Client: The target is a (2Fe-2S) ferredoxin domain-containing protein from Archangium, with this sequence: MSEPKEVQPRWEGLVFVCRKCMKRAGAEDVRSTLKEELGRGVRVVRSSCLKLCPKGRVTVVVGSGEGMRCLLVDPEEDADSLVRAVSRALGRPPE

The starting binder is an antibody Fv: VH: QVQLVQSGAEVKKPGASVKVSCKAFGYTSTAKYMHWVRQAPGQGLEWVGWINIDNGATNYAQKFQGRVTMTRDTSISTAYMELSRLRSDDTAVYYCARLVPRPGRGPIWGQGTMVTVSS VL: DIQMTQSPSSVSASVGDRVTIACRASESIYDFLNWYQQRPGKAPQLLIYAATSLVSGVPSRFSGSGSGTDFTLTINSLQPEDFATYYCQQRLNDPYTFGGGTKLEIK

Here is the predicted structure of the unmutated complex.
Amino acid sequence: MSEPKEVQPRWEGLVFVCRKCMKRAGAEDVRSTLKEELGRGVRVVRSSCLKLCPKGRVTVVVGSGEGMRCLLVDPEEDADSLVRAVSRALGRPPE
Amino acid sequence: QVQLVQSGAEVKKPGASVKVSCKAFGYTSTAKYMHWVRQAPGQGLEWVGWINIDNGATNYAQKFQGRVTMTRDTSISTAYMELSRLRSDDTAVYYCARLVPRPGRGPIWGQGTMVTVSS
Amino acid sequence: DIQMTQSPSSVSASVGDRVTIACRASESIYDFLNWYQQRPGKAPQLLIYAATSLVSGVPSRFSGSGSGTDFTLTINSLQPEDFATYYCQQRLNDPYTFGGGTKLEIK
């Protein structure tokens, strides 16, 4: 019998975007913006309910070598602010 | 320079409806939400709801559900708030506002529209 | 709905005084708290967002503090133009409720 093998993934990080939050706020662009702007090294996926459900916000969870960070995104904010906040949570240097 | 310009004051009888307009000048498509806030004379601020300008989705405070309708006409950069079955306690100044702060730009409020409901 | 309780409802102070205004949320709103100034006959103006972040162009004598449920707006060295009514607003969850306001009178 062999135990599960721990491996180092090739991606820099994972970003989970709450599906219910996006639907409620009409804000699917939160996920599409992050997917477009963060590049192939980051996996951006829709998640089911994350038990953080403030109306008017989109919950985004970022996992990387820097740990786990949870963001309550205002979908009214511009795309640059969103990408900057998630990049910081991933541990990317500021530009 | 972005401005929000609202329609003029209205005097209405109880039971009537009012429709307030809010036209954006210098407005860009990057602004998604228009908020509506009211203030009765000598009283505080009360959030009424928002409309998403891009897709027309709305969200209203519970006390206004069934009486308020928010719409927009993107071809003329104008948002509307309609309040029906007016009562005397609907007398207030109604503001439209974009509430998202940005570096170098504050939120933008319309000048307000006084709606007076009296017999 | 999140209730916002603001105190005091009014305050009288002299030019040069330090004034504090409190705002309490009925449940945690993290730091999603705005402060507004409203001068008579004018629309409100945002002073502070995210509890502590000063809007560009707002004098540095204004500051915000707090997180969770308890928040404070402070005006250091009160000036005559600070005569106004001040409102807090939670921005976590709709309805985005306001506090009842604090009227600041200069004597």
């Amino acid at each position: 019998m062999s135990e599960p093998k721990e491996v180092q993934p090739r991606w820099e990080g994972l970003v989970f975007v709450c599906r219910k939050c996006m639907k409620r706020a009409g804000a699917e662009d939160v996920r599409s913006t992050l997917k477009e702007e963060l590049g192939r090294g980051v996996r951006v996926v829709r998640s089911s309910c994350l038990k953080l459900c403030p109306k008017g916000r989109v919950t985004v969870v970022v996992g990387s070598g820097e740990g786990m960070r949870c963001l309550l995104v205002d979908p009214e904010e511009d795309a640059d602010s969103l990408v900057r906040a998630v990049s910081r949570a991933l541990g990317r240097p500021p530009e | 320079q972005v401005q929000l310009v609202q329609s003029g004051a209205e005097v209405k009888k109880p039971g009537a409806s009012v429709k307030v307009s809010c036209k954006a000048f210098g407005y860009t498509s990057t602004a998604k939400y228009m908020h509506w806030v009211r203030q009765a004379p000598g009283q505080g601020l009360e959030w009424v709801g928002w409309i998403n300008i891009d897709n027309g989705a709305t969200n209203y405070a519970q006390k206004f559900q069934g009486r308020v309708t928010m719409t927009r006409d993107t071809s003329i950069s104008t948002a509307y708030m309609e309040l029906s079955r007016l009562r005397s306690d609907d007398t207030a100044v109604y503001y439209c506002a974009r509430l998202v702060p940005r570096p170098g730009r504050g939120p933008i409020w319309g000048q307000g529209t006084m709606v007076t409901v009296s017999s | 709905d999140i209730q916002m309780t603001q105190s005091p409802s009014s305050v009288s102070a002299s030019v040069g005084d330090r004034v504090t205004i409190a705002c309490r949320a009925s449940e945690s709103i993290y730091d999603f708290l705005n402060w507004y100034q409203q001068r008579p006959g004018k629309a409100p103006q945002l002073l502070i967002y995210a509890a502590t972040s000063l809007v560009s162009g707002v004098p540095s004598r204004f500051s915000g503090s707090g997180s969770g449920t308890d928040f404070t707006l402070t005006i250091n060295s009160l000036q005559p133009e600070d005569f106004a009514t001040y409102y807090c607003q939670q921005r976590l969850n709709d309805p985005y409720t306001f506090g009842g306001g604090t009227k600041l009178e200069i004597k």

Which site are we looking at?

Consultant: Mostly loops of the target: Gly26 and Ala27, Leu52, Pro54 to Arg57, and Asp74 to Glu77. Helices add Arg24, Ala25, Asp29 and Ser81, and a strand adds Leu72. Binder residues carry H: for the heavy chain or L: for the light chain, numbered sequentially along each, and target residues have no prefix. All the structures and outcomes we discuss are computed predictions, plausible but untested by experiment.

Client: What does H:N55T + H:R102L do as a first step?

Consultant: It comes out behind the starting design in the prediction. An amide in CDR-H2 becomes a branched alcohol, and CDR-H3 trades a positive charge for a hydrophobic side chain. Neither design has a reliable placement on the target, so contacts cannot explain the difference.

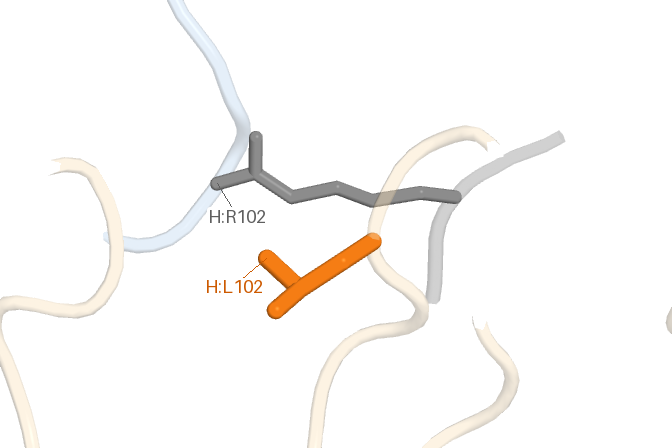
H:R102L, with the old binder laid onto the new pose, the old side chain gray and the new one orange; target residues, blue in other close-ups, are too distant to draw. Each close-up shows one of several predicted models, with close polar atoms joined by dashes; some don't hold up in repeat predictions, and the text doesn't count them.

Client: And L:F32R + L:L92I + L:Y96F?

Consultant: Predicted affinity is lower than for the start. A CDR-L1 ring gives way to a charged side chain, while CDR-L3 shifts a branch point and loses a hydroxyl. The pose remains uncertain, and no single mutation can be blamed.

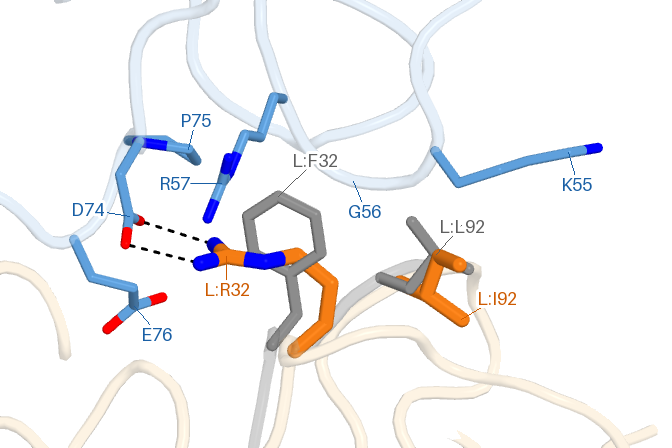
L:F32R and L:L92I near target Lys55 to Arg57 and Asp74 to Glu76, with the old binder laid onto the new pose.

Client: How about H:N55H + H:V100Y?

Consultant: The calculation disfavors it, so the start is still the best design so far. Both mutations introduce rings, in CDR-H2 and CDR-H3 respectively, but there is no dependable pose to show what they touch.

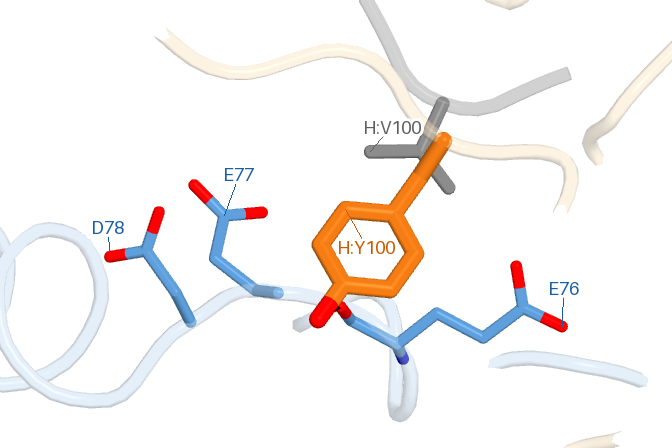
H:V100Y with target Glu76, Glu77 and Asp78.

Client: What happens with H:Y33V + L:R91M + L:Y96H?

Consultant: This also falls behind the start in the prediction. It replaces two tyrosines with smaller residues and removes a positive charge from CDR-L3. With the binder's position unsettled, the cause stays open.

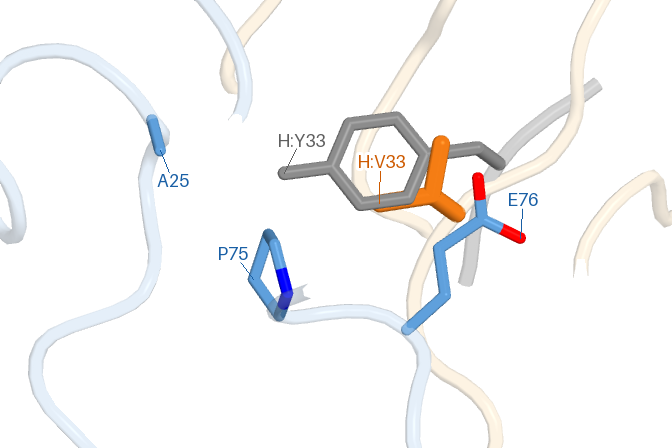
H:Y33V with target Ala25, Pro75 and Glu76.

Client: And H:H35R + L:F32I?

Consultant: Predicted affinity is lower, and we keep the start. CDR-H1 takes on a long, charged side chain, and CDR-L1 swaps a flat ring for a branched aliphatic group. Again there are no trustworthy contacts to compare.

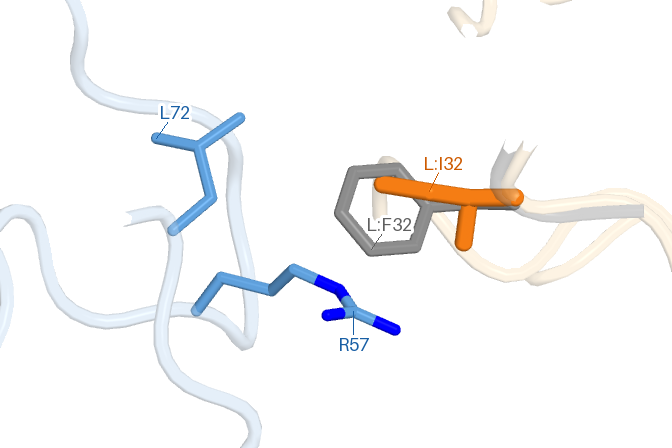
L:F32I with target Arg57 and Leu72.

Client: What about H:V100Y + L:N93S?

Consultant: That pair is favored by the calculation and becomes the best design so far. The binder now has a credible pose. H:Tyr100 lies against target Glu76 and Glu77, while L:Ser93 rests on Pro54 and hydrogen-bonds to the Lys55 backbone. Each CDR3 thus holds a different target loop. The same tyrosine was in a losing pair earlier, which hints that the serine matters, but neither mutation is isolated here.

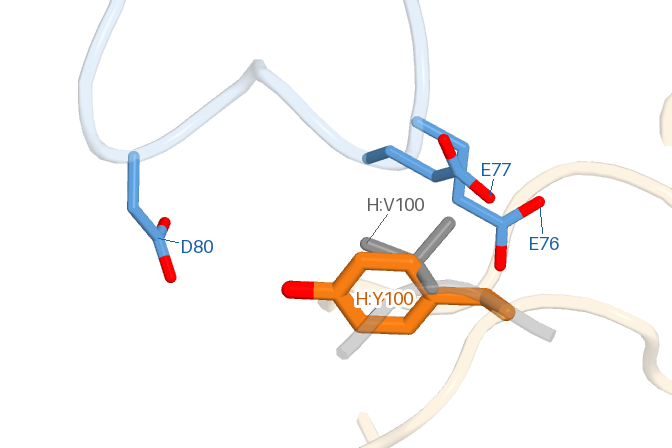
H:V100Y with target Glu76, Glu77 and Asp80.

Client: From there, what does L:S93D do alone?

Consultant: Predicted affinity is far lower, so the serine stays. Where it met Pro54 and the Lys55 backbone, aspartate leaves no reliable pose at all. An acid near a lysine may sound attractive, but the serine's hydrogen bond was to the main chain. Aspartate's side chain normally cannot donate such a bond, and its charge is probably costly to bury, especially beside L:Asp94.

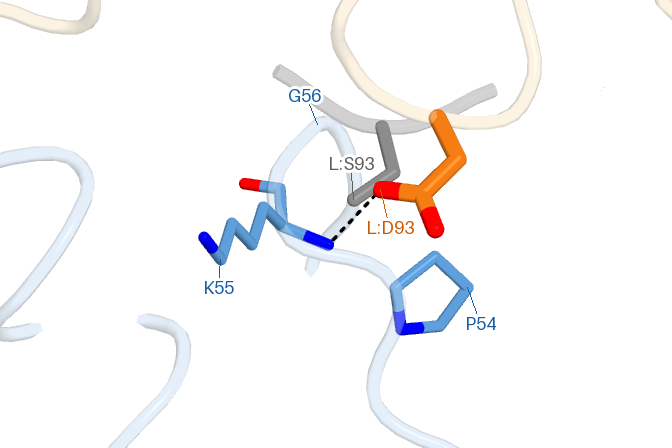
L:S93D with target Pro54, Lys55 and Gly56.

Client: And H:Y100I + L:I29T?

Consultant: The prediction is about level, and neither mutation is carried forward. H:Ile100 keeps the tyrosine's contact with Glu76 but not with Glu77. Neither L:Ile29 nor L:Thr29 touches the target consistently. Unless the two effects cancel, the tyrosine ring seems dispensable.

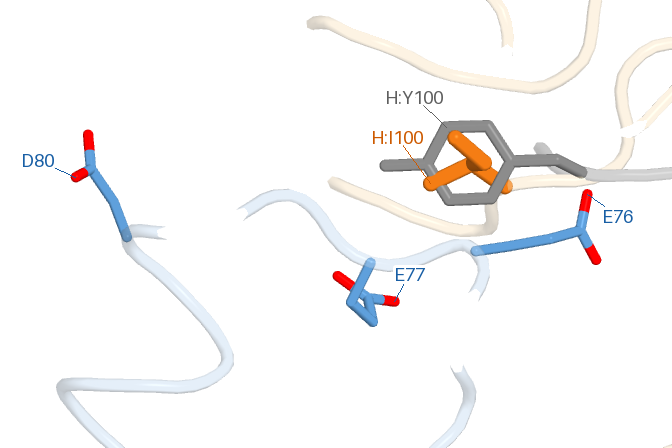
H:Y100I with target Glu76, Glu77 and Asp80.

Client: What comes of L:S93W + L:D94W + L:Y96S?

Consultant: It comes out ahead in the prediction, and all three enter the best design so far. L:Asp94 touched only Lys55, through packing and a main-chain hydrogen bond, whereas L:Trp94 spreads across Ala25, Lys55, Gly56 and Pro75. L:Trp93 leans on Pro54 and Lys55 without the serine's hydrogen bond. L:Tyr96 only grazed Lys55 and Gly56, and L:Ser96 has no lasting contact. Nearby, the L:Leu92 backbone switches its hydrogen bond from Arg57 to Gly56.

The broad indole of L:Trp94, bridging separate stretches of the target, is a plausible source of the gain, though this step cannot establish that.

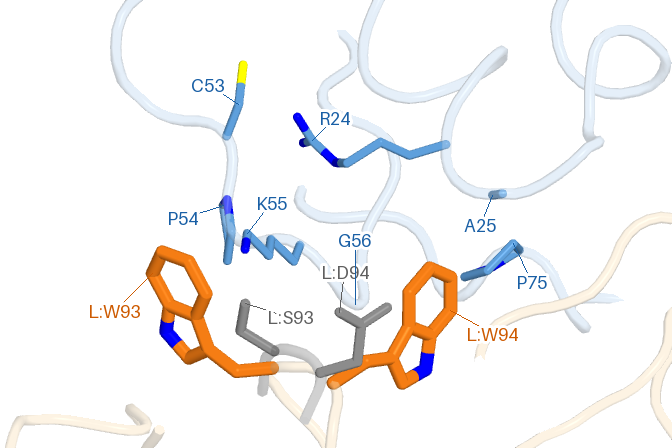
L:D94W and L:S93W with target Arg24, Ala25, Pro54, Lys55, Gly56 and Pro75.

Client: How does H:R102H + L:F32V fare?

Consultant: It is strongly disfavored by the calculation and is dropped. H:Arg102 formed a salt bridge with Glu77, and L:Phe32 lay against Arg57 and Leu72; the variant cannot be placed with confidence. Histidine is shorter than arginine and mostly neutral, and valine lacks the ring's reach, so either loss could be responsible.

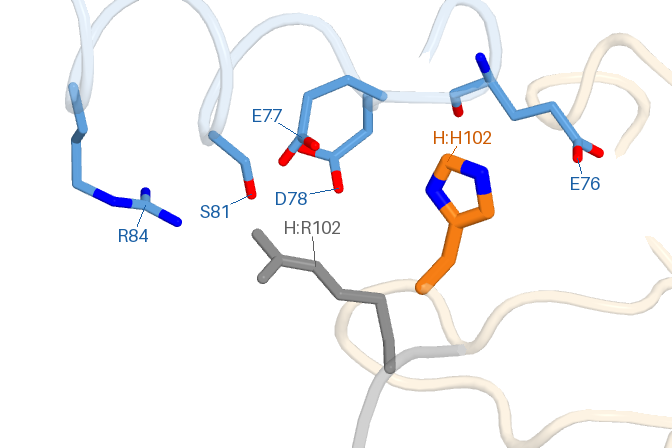
H:R102H laid onto the earlier design's pose, with target Glu76, Glu77, Asp78, Ser81 and Arg84.

Client: And L:R91Y + L:W93F?

Consultant: That lands far behind the best design so far in the prediction, with no settled pose. L:Arg91 made salt bridges to Asp74 and Glu76, plus a backbone hydrogen bond to Arg57. Tyrosine cannot balance those acids, which is my main suspicion. However, shrinking L:Trp93 also alters the surface that met Pro54 and Lys55.

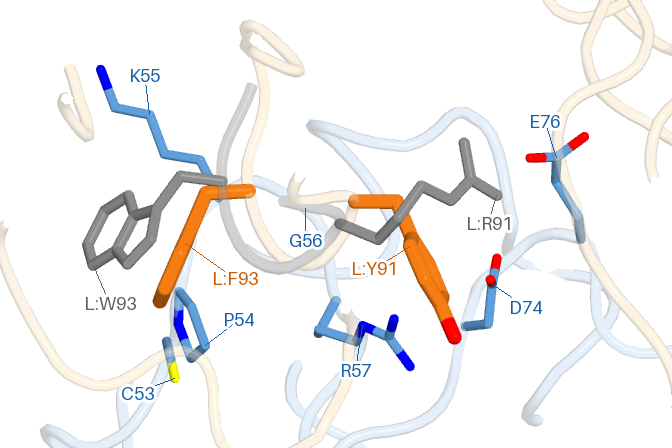
L:R91Y and L:W93F laid onto the earlier design's pose, with target Pro54 to Arg57, Asp74 and Glu76.

Client: What about L:W94F by itself?

Consultant: Predicted affinity is much lower, so tryptophan is retained. It covered Ala25, Lys55, Gly56 and Pro75, and with phenylalanine the whole pose becomes doubtful. This single mutation shows that being aromatic is not enough here. The larger, two-ring surface is probably needed to span those residues.

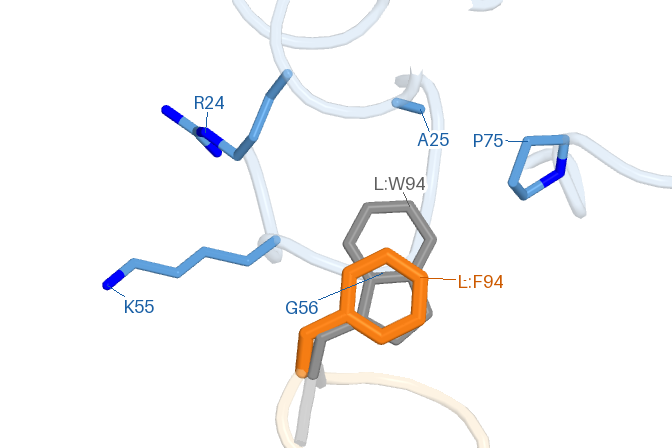
L:W94F with target Arg24, Ala25, Lys55, Gly56 and Pro75.

Client: And H:R102Q + L:Y30K?

Consultant: The calculation disfavors it heavily, and neither is kept. Glutamine removes the charge that paired with Glu77. Lysine replaces a ring resting on hydrophobic Leu72 with a flexible, charged chain. Both are plausible mismatches, but the variant has no dependable pose and their effects cannot be separated.

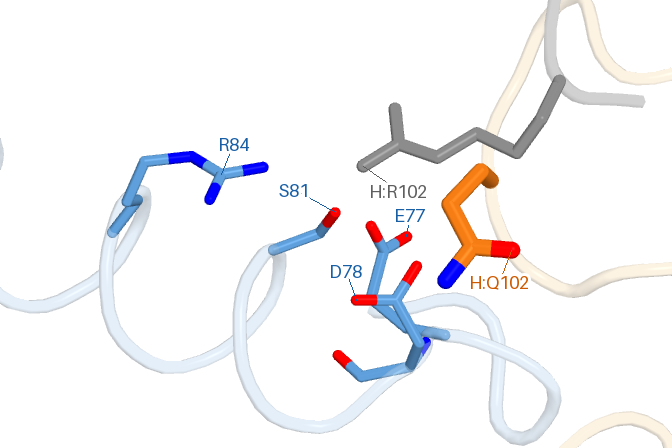
H:R102Q laid onto the earlier design's pose, with target Glu77, Asp78, Ser81 and Arg84.

Client: What does L:W93S do?

Consultant: Predicted affinity is higher, making this the best design so far. The tryptophan pressed on Pro54 and Lys55, while the restored serine only brushes Lys55 and Gly56. Meanwhile L:Trp94 gains contact with Arg24, and H:Arg102 loses its salt bridge to Glu77. My inference is that a small, neutral neighbor lets L:Trp94 settle better. A mutation can evidently be part of a winning group while holding it back.

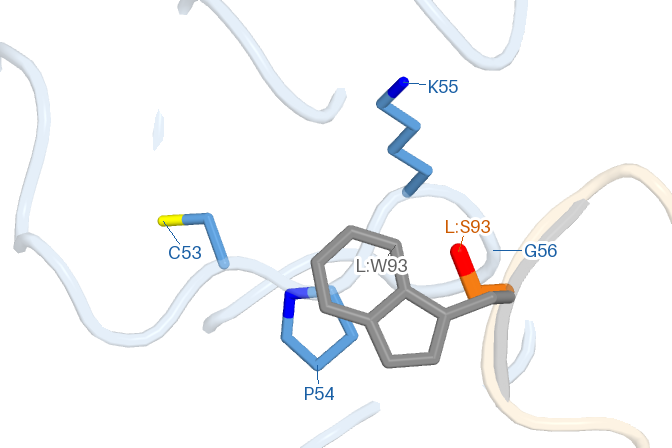
L:W93S with target Cys53, Pro54, Lys55 and Gly56.

Client: How about H:A31K + L:S96Y?

Consultant: The pair comes out ahead in the prediction, and both are carried forward. H:Lys31, like the alanine before it, has no steady contact. The restored L:Tyr96 just reaches Asp74, where serine made no regular contact. Elsewhere, H:Trp50 leaves Ala25, H:Asn52 and H:Asn55 lose hydrogen bonds to the Gly26 backbone, and L:Arg91 comes close to the like-charged Arg57.

These contacts do not explain the gain. Longer-range attraction between the lysine and target Asp29, or support of the binder's loops by the tyrosine, are only possibilities.

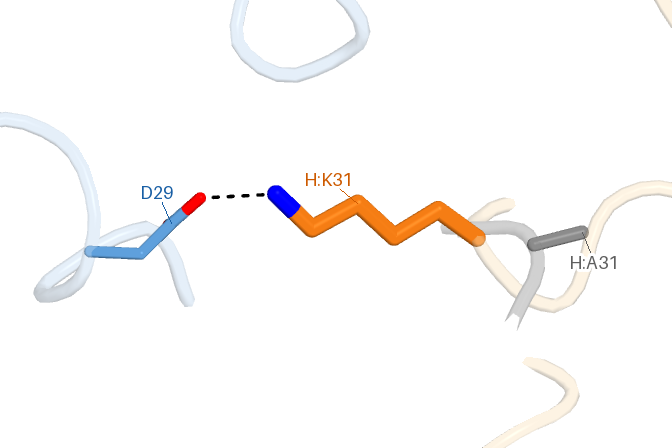
H:A31K with target Asp29.

Client: And L:Y30F + L:F32S?

Consultant: Predicted affinity is essentially unchanged, so the best design so far stands. L:Phe30 sits on Leu72 as the tyrosine did, suggesting that this contact needs no hydroxyl. L:Ser32 replaces the ring's packing on Arg57 and Leu72 with a hydrogen bond to Arg57. The heavy-chain contacts with Ala25 and Gly26 lost in the previous step also return, perhaps in compensation.

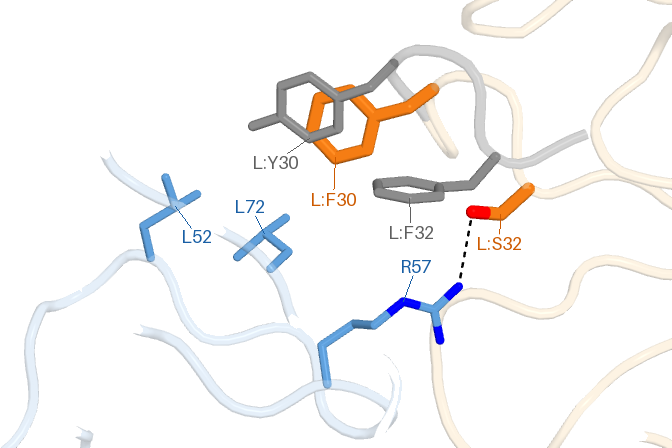
L:F32S and L:Y30F with target Leu52, Arg57 and Leu72.

Client: What happens with H:R102H + L:R91T?

Consultant: It is disfavored by the calculation and set aside. H:Arg102, which pairs with Glu77 again in the best design so far, becomes a histidine hydrogen-bonded to Asp78. L:Thr91 keeps the backbone bond to Arg57 and removes the like-charge encounter, but forfeits the salt bridges to Asp74 and Glu76. Target Glu76 gains backbone hydrogen bonds with H:Lys32 and H:Tyr33 while losing its bond to H:His35. Neutral hydrogen bonds seem not to make up for charge pairing on this acidic loop, though the blame cannot be divided.

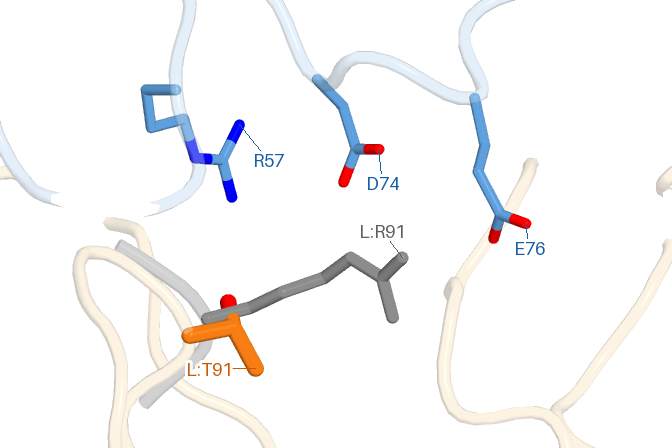
L:R91T with target Arg57, Asp74 and Glu76.

Client: Which design is best overall?

Consultant: The one reached with H:A31K + L:S96Y: VH: QVQLVQSGAEVKKPGASVKVSCKAFGYTSTKKYMHWVRQAPGQGLEWVGWINIDNGATNYAQKFQGRVTMTRDTSISTAYMELSRLRSDDTAVYYCARLYPRPGRGPIWGQGTMVTVSS VL: DIQMTQSPSSVSASVGDRVTIACRASESIYDFLNWYQQRPGKAPQLLIYAATSLVSGVPSRFSGSGSGTDFTLTINSLQPEDFATYYCQQRLSWPYTFGGGTKLEIK

Its net changes from the start are H:A31K + H:V100Y + L:N93S + L:D94W. It comes out far ahead of the start in the prediction, although confidence in its modelled interface is only moderate.

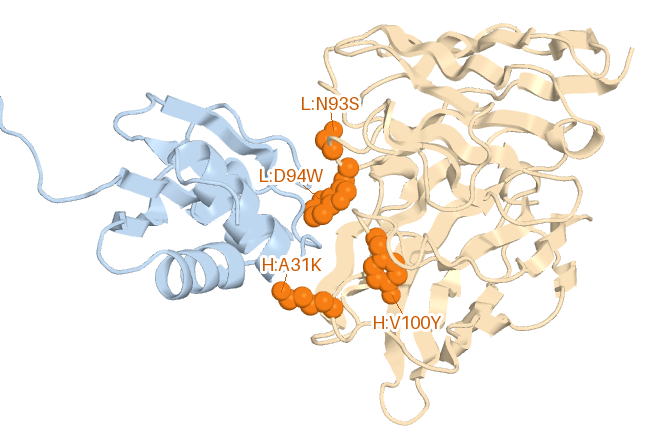
The whole final complex, with the target pale blue, the binder pale orange and side chains that differ from the start as orange spheres.

Client: So what does this target want from a binder?

Consultant: The clearest preferences, backed by single mutations, are in CDR-L3. The predictions favor the broad ring of L:Trp94 over Ala25, Lys55 and Gly56, with small, neutral L:Ser93 beside it. Backbone hydrogen bonds from L:Arg91, L:Leu92 and L:Trp94 secure the target's Lys55 to Arg57 stretch.

They also favor positive side chains facing the acidic loop: L:Arg91 for Asp74 and Glu76, and H:Arg102 for Glu77, though that evidence comes from combined mutations. In CDR-H1, H:Lys32 pairs with Asp29, H:Tyr33 lies on Pro75 and Glu76, and H:His35 hydrogen-bonds to Glu76. A ring at L:30 suits Leu72. There appears to be some latitude at H:100, for tyrosine or isoleucine, and at L:32, for a packing phenylalanine or a hydrogen-bonding serine.

The predictions argue against aspartate or a bulky ring at L:93, against shrinking L:Trp94 to phenylalanine, and, less certainly, against removing the charge of either arginine.